Designing a minibinder for an acyl carrier protein

The target is an acyl carrier protein from Erysipelothrix: MKAKVKQIVSEILDVTVDEIKDDVSILDDLGADSIAVMEIVMELEGEYGVDVPTEDVVNLKTVNDIVAYIESKV

The starting design is an 88-residue minibinder: SPPSAEERLARVARYLQARADRPDVLSPETIADIRAILGDDFEVVRAARTKRGNVIAEVRRPGEGTYFINAGKGRPPKIKQADADFLQ

Folding the sequences together gives this model.
Amino acid sequence: MKAKVKQIVSEILDVTVDEIKDDVSILDDLGADSIAVMEIVMELEGEYGVDVPTEDVVNLKTVNDIVAYIESKV
Amino acid sequence: SPPSAEERLARVARYLQARADRPDVLSPETIADIRAILGDDFEVVRAARTKRGNVIAEVRRPGEGTYFINAGKGRPPKIKQADADFLQ
Repeated sequence: MKAKVKQIVSEILDVTVDEIKDDVSILDDLGADSIAVMEIVMELEGEYGVDVPTEDVVNLKTVNDIVAYIESKV
Repeated sequence: SPPSAEERLARVARYLQARADRPDVLSPETIADIRAILGDDFEVVRAARTKRGNVIAEVRRPGEGTYFINAGKGRPPKIKQADADFLQ
């Protein structure tokens, strides 16, 4: 799961997987904007068959946060 | 009856998906068509083609917040609604 989440983030933000530390903030550290964050979320919803309400999106700051969230829903 | 906000957002999503692979999908003409579909109670904040080939539009309706419309190729279009202060 973590490797796939990093791949999706890497492709949408145009950063290398090596730049994506587990606890690096996608918004604050990798420079994502609201469109990029929503694109990441929508790709993850399709990949894992989950629905992520936008009130929960604001709490998904790092790869670790995303992985923990998705694992709680699958 | 006039189309609901939800119906108008869905029409924009389908409109953009049908054009997602066109080089002119973000032309002034396309933006004008989106505005015509949505009506005056929506603001088109921005639209962009992403590196994955999706077209994402951010539109706002005062008092209801912001909508993100993802018109990606190879999947049904998706719309998410957020509060007006989402990631602001």

The site is mostly helical. The target's I35, M38 and M42 form a greasy strip bordered by acidic E11, E39, E43 and E45, with L27, V37, V57 and V58 making a hydrophobic patch nearby. The binder faces it with four strands and their loops. Every structure and change in binding here is computed, not measured. Each mutant is compared with its parent, the best design so far.

1. Does R75L loosen the binder's modelled hold? R75, in a loop, forms a salt bridge with target E43. No, the predicted hold is about the same, and the parent stays. Leucine makes no lasting contact, so the bridge seems dispensable, perhaps because binder R52 and N54 also engage E43.

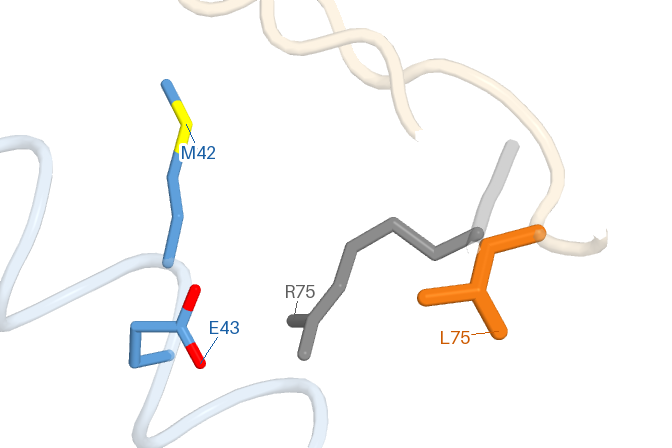
R75L near target M42 and E43, with the old side chain gray, the new one orange and target residues blue. Each close-up shows one of several predicted models, with close polar atoms joined by dashes; some don't hold up in repeat predictions, and the text doesn't count them.

2. Is E58D/D83P/Q88M predicted to bind less well than the parent? Strand residue E58 grazes target S34 and I35, while loop residues D83 and Q88 have no stable contacts. No, it is predicted to bind far better, and becomes the parent. P83 and M88 find no steady partners, and D58 sits near the like charge of target E39. But binder R46 moves its salt bridge from target D33 to E39, and binder T50 moves its hydrogen bond from E39 to E43. The binder may simply seat better, though no single swap can take credit.

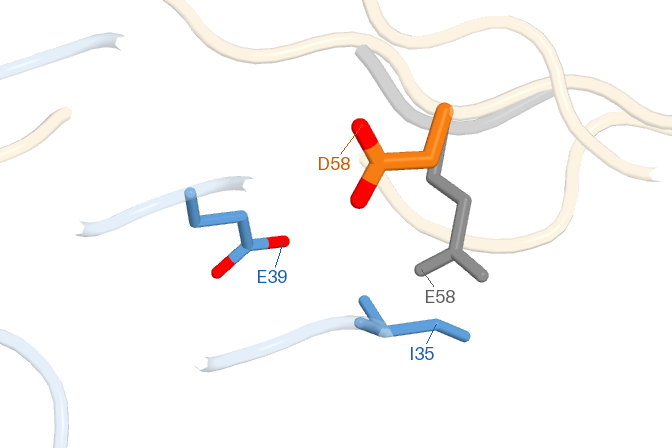
E58D with target I35 and E39, the old binder overlaid on the new pose.

3. Does R46H/N54D/K80I improve or spoil computed binding? All are strand positions: R46 pairs with target E39, N54 hydrogen-bonds to E43, and K80 lies across M38 and M42 to reach E45. It spoils predicted binding badly. No reliable pose emerges, plausibly because trading away positive charges and adding an acid suits this acidic surface poorly.

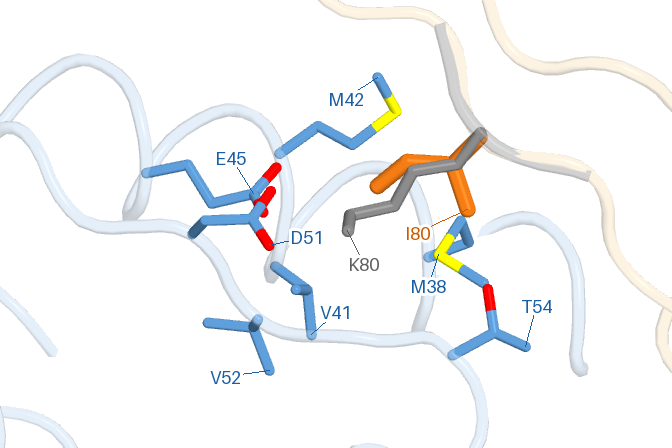
K80I overlaid on the earlier pose, with target M38, M42, E45 and D51.

4. What is the verdict on R75L/L87F? R75 now rests against target G46, and L87, in the tail, against S34, V37 and V58. Unfavorable: computed binding falls sharply. Both new side chains keep those contacts, and F87 adds target L27. Binder R52 loses its salt bridge to target E11, but the contacts hardly explain so large a drop.

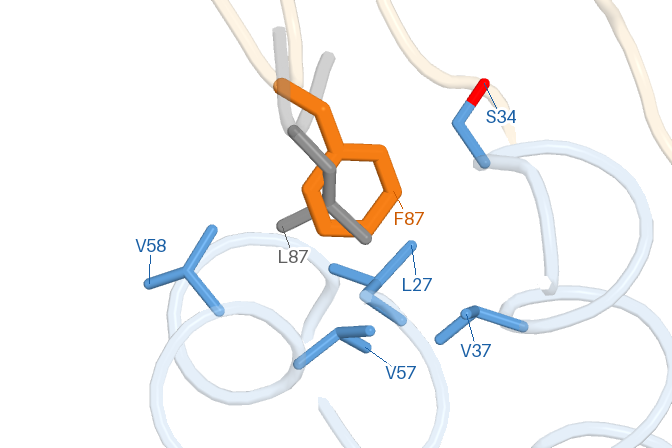
L87F among target L27, S34, V37 and V58.

5. Does modelled binding rise with V45A/R46V/K51L? V45 brushes target I35, R46 pairs with E39, and loop residue K51 leans on E11. No, it is predicted to fall. L51 still meets E11, but A45 loses touch and V46 hardly reaches E39. Removing positive charge beside these acids is a likely cost.

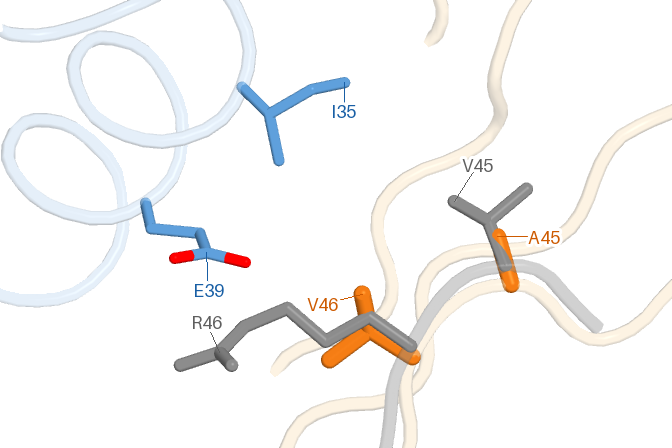
R46V and V45A beside target I35 and E39.

6. Is predicted binding preserved with R46K alone, at the salt bridge to target E39? Yes, it is essentially preserved in the model, and the parent stays. Lysine keeps both the packing and the bridge, suggesting that either long, positive side chain will serve.

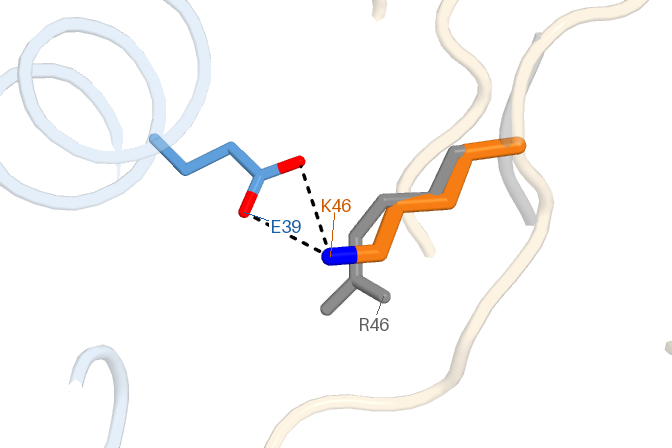
R46K facing target E39.

7. Is I69L/K78R/F86Y expected to weaken the hold? I69 skims target M42, strand residue K78 pairs with E45 and D51, and tail residue F86 touches M38, T54 and V57. Yes, the predicted hold is reduced. Y86 gains a hydrogen bond to the target's T54 backbone, but R78 lacks the salt bridges here, and binder L87 leaves target V37 and V58. Those losses may outweigh the gain.

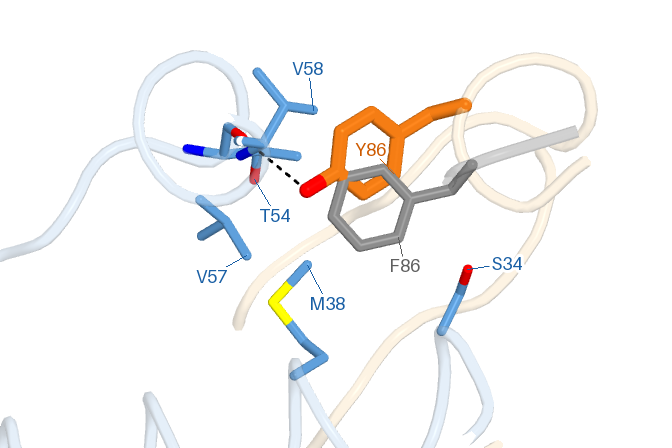
F86Y with target M38, T54, V57 and V58.

8. Is R52Q/F68V/L87F expected to bind less well than the parent? Loop residue R52 pairs with target E11 and E47, strand residue F68 covers I35, M38 and M42, and L87 meets S34, V37 and V58. No, it is predicted to bind better, and all three swaps carry forward. Q52 hydrogen-bonds to target E43 through both that residue's side chain and backbone, V68 sits on M38, E39 and M42, and F87 moves to D33. Binder T66 and A82 close onto target I35, perhaps helped by the smaller valine. L87F has now appeared in both a loss and a gain, so its own effect is unclear.

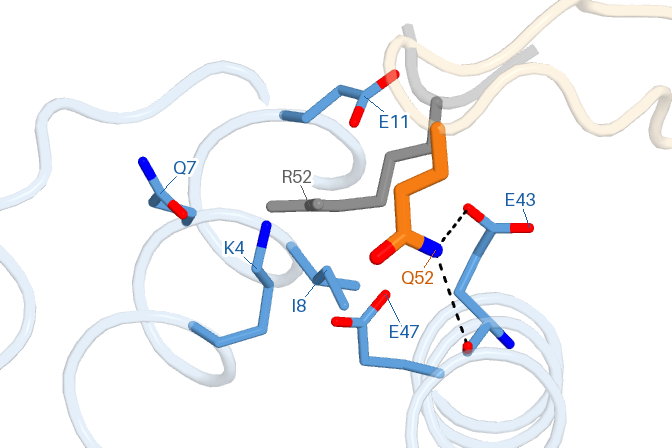
R52Q with target I8, E11, E43 and E47.

9. Does R49F/T50N/A82K help or harm modelled binding? R49 grazes target E11, T50 hydrogen-bonds to E43, and A82 rests on I35. It does serious harm to predicted binding. F49 has no lasting contact and N50 keeps the hydrogen bond, but binder Q52 loses its bonds to target E43. K82 brings a charge against the target's greasy I35 and M38, which may add to the cost.

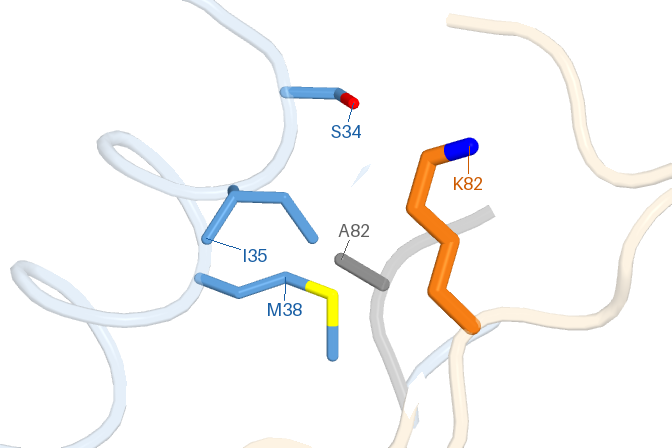
A82K against target S34, I35 and M38.

10. How does V68L/K78L/F86V fare? V68 sits on the target's greasy strip, K78 pairs with target E45 and D51, and F86 has no steady partner in this parent. Unfavorably: modelled binding goes down. L68 adds target I35 and V86 brushes V58, but L78 cannot form salt bridges, and binder Q52 again lets go of target E43. Extra hydrophobic contact seems a poor trade for those polar links.

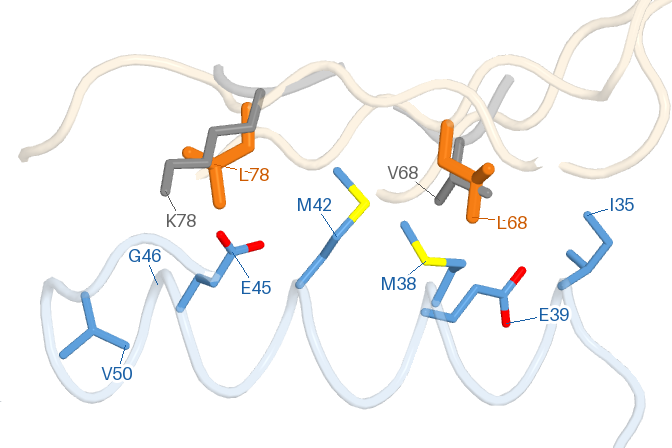
V68L and K78L with target I35, M38, M42 and E45.

11. Does computed binding rise with P3L/R60F? Neither P3, near the N-terminus, nor R60, on a strand, has a stable target contact. Yes, it is predicted to rise, giving a new parent. The new side chains make no steady contact either, although binder D58 gains target I35 and binder F86 gains V37. Any effect is presumably indirect.

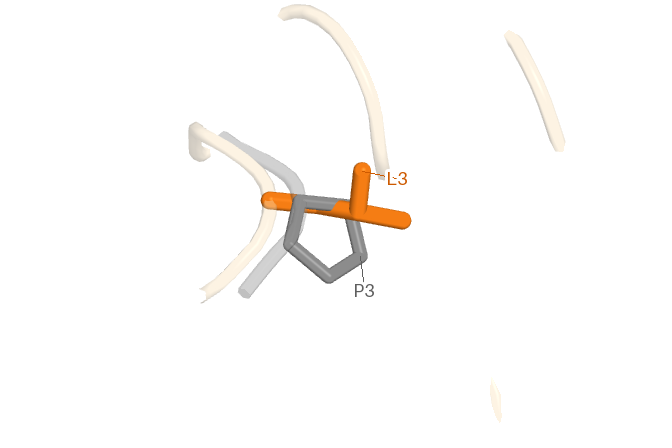
P3L, with no target residue near enough to show.

12. Is modelled binding preserved with F86K? F86 now nestles among target L27, S34, V37, V57 and V58. It is preserved and improved in the prediction, so K86 stays. Lysine has no lasting contact, but binder D85 now hydrogen-bonds to target S34, and binder M88 gains L27. Vacating the hydrophobic patch may let the rest of the tail settle better.

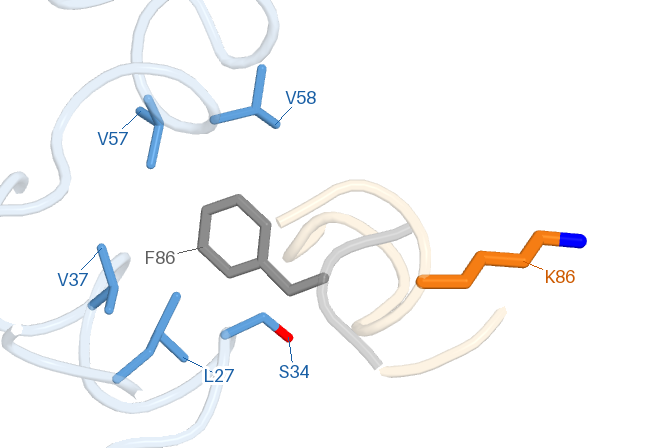
F86K beside target L27, S34, V37, V57 and V58.

13. Does A82L/M88Q reduce the binder's predicted grip? A82 touches target I35, while M88 lies against L27, S34, V37 and V58, its backbone bonded to K61. Yes, the computed grip weakens. L82 adds target S34, but Q88 loses the patch and binder P83 comes off S34. Polar glutamine is probably a poor substitute for methionine on this greasy surface.

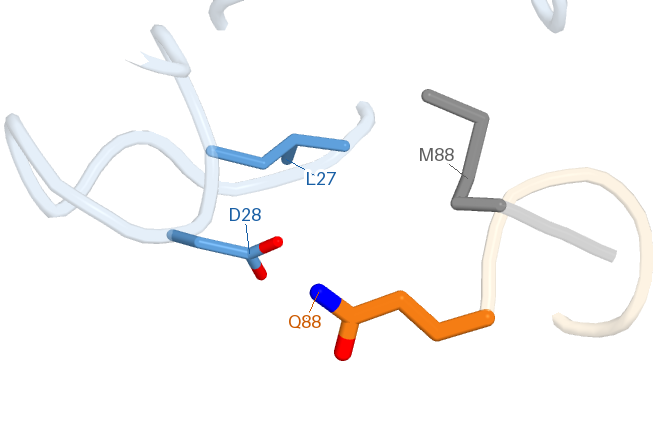
M88Q with target L27 and D28, the old binder overlaid on the new pose.

14. Is R49E/M88K predicted to bind less well than the parent? R49 skims target E11, and M88 occupies the hydrophobic patch. Yes, its computed binding is far weaker. K88 abandons the patch, as glutamine did, while E49 puts an acid near target E11. Either could contribute.

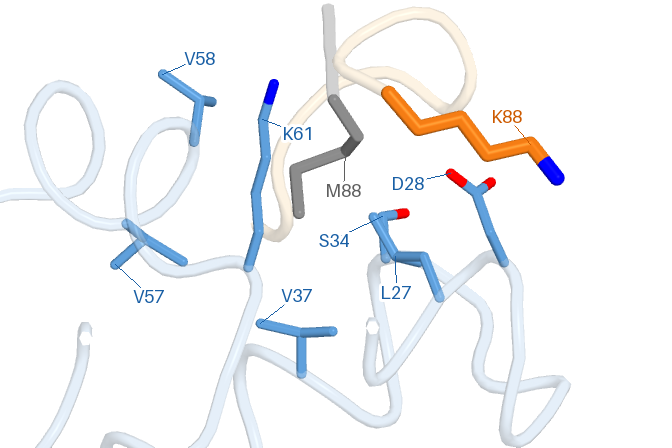
M88K near target L27, V37, V58 and K61.

15. Is K78R alone a help or a hindrance? K78 pairs with target E45 and D51 and bonds to the V50 backbone. Seemingly neither: predicted binding is level, and the parent stays. Arginine loses the backbone bond but keeps the salt bridges this time, so the swap need not be the culprit in mutant 7.

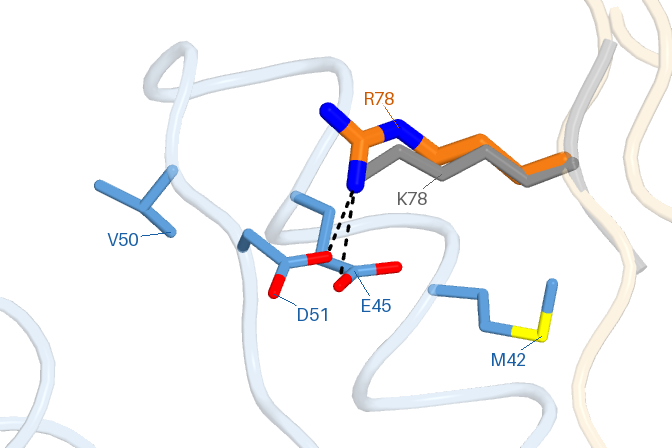
K78R with target E45, V50 and D51.

16. What is the verdict on K51R/D58H/N70D? K51 bonds through its backbone to target E11, D58 touches I35, and strand residue N70 rests on M42 while hydrogen-bonding to E43. Strongly unfavorable: predicted binding drops, with no dependable pose. Repulsion between D70 and target E43 is plausible, but the swaps cannot be separated.

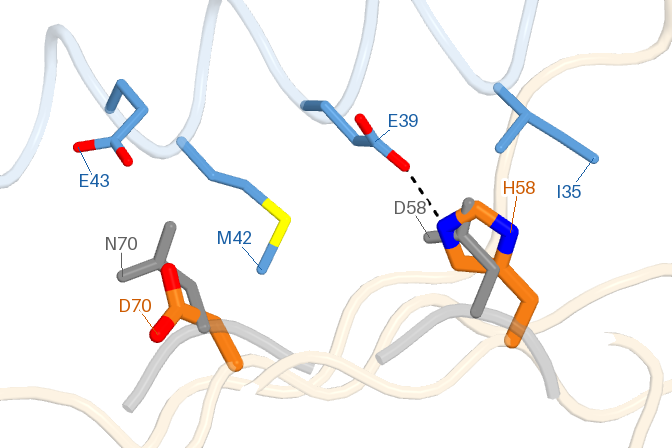
D58H and N70D with target I35, E39, M42 and E43.

17. Does predicted binding go up with I56N? I56, on a central strand, presses against target E39. No, it falls steeply in the model. N56 still touches E39, but binder R46, K51 and Q52 all lose contacts. Isoleucine's branched, hydrophobic side chain suits a strand and may keep this part of the interface in place.

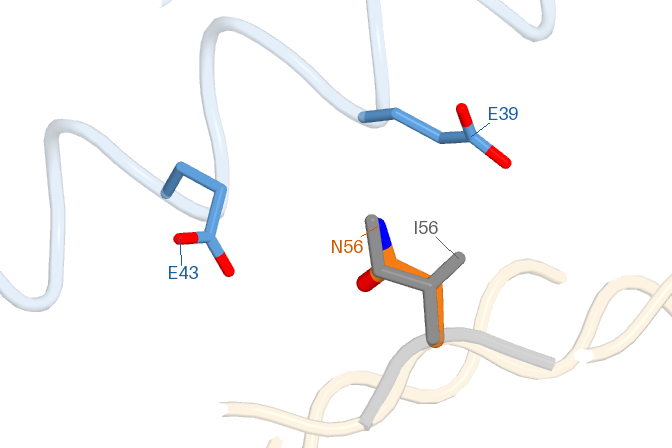
I56N with target E39 and E43.

18. Is computed binding preserved with N70A/M88Q? N70 meets target M42 and E43, and M88 covers the patch around V37. No, predicted binding is greatly reduced. A70 keeps M42 but cannot hydrogen-bond, binder Q52 also releases target E43, and Q88 leaves the patch. Weakening both ends of the interface probably compounds the damage.

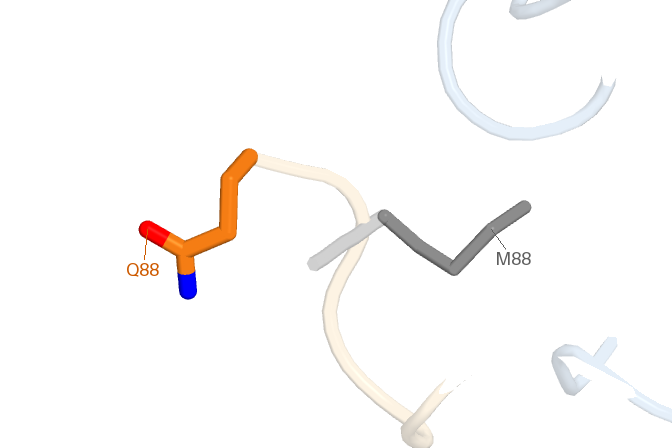
M88Q, the old binder overlaid on the new pose, with no target residue near enough to show.

19. Is P83D expected to loosen the hold? In this parent, P83 lies against target S34, T54 and V58, with a backbone hydrogen bond to S34. Yes, the modelled hold is weaker. D83 only grazes S34, and binder Q52 loses its bonds to target E43. Proline likely supplies both a nonpolar surface and a stiffer loop.

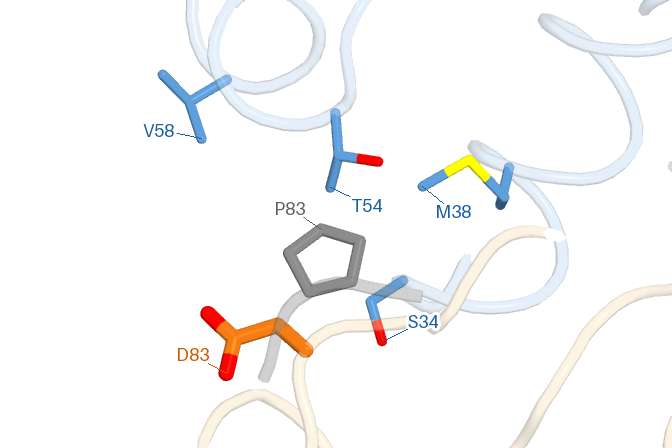
P83D with target S34, M38, T54 and V58.

The best design overall is mutant 12, which carries P3L/R52Q/E58D/R60F/F68V/D83P/F86K/L87F/Q88M and is predicted to bind far better than the start: SPLSAEERLARVARYLQARADRPDVLSPETIADIRAILGDDFEVVRAARTKQGNVIADVFRPGEGTYVINAGKGRPPKIKQAPADKFM

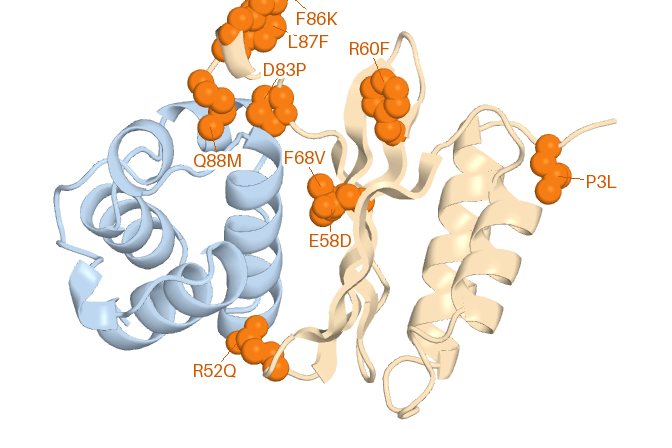
The final complex, target pale blue and binder pale orange, with changed side chains as orange spheres.

So what does this target want? Along its acidic rim, the predictions favor long, positive side chains: arginine or lysine at binder 46 for target E39, and at 78 for E45 and D51, with K80 alongside. Around target E43 they favor neutral hydrogen-bonding groups, supplied by binder T50, Q52, N54 and N70, although these were only changed in combination.

Elsewhere they favor nonpolar contact: binder I56 against target E39, V68 over M38 and M42, P83 against T54 and V58, and M88 on the patch formed by L27, V37 and V58. Lysine at binder 86 is preferred to phenylalanine, apparently leaving that patch to M88. The predictions disfavor polar replacements at binder 56, 83 and 88, and mutants that strip charge from 46, 78 or 80 or add acids at 49, 54 or 70 all fare worse.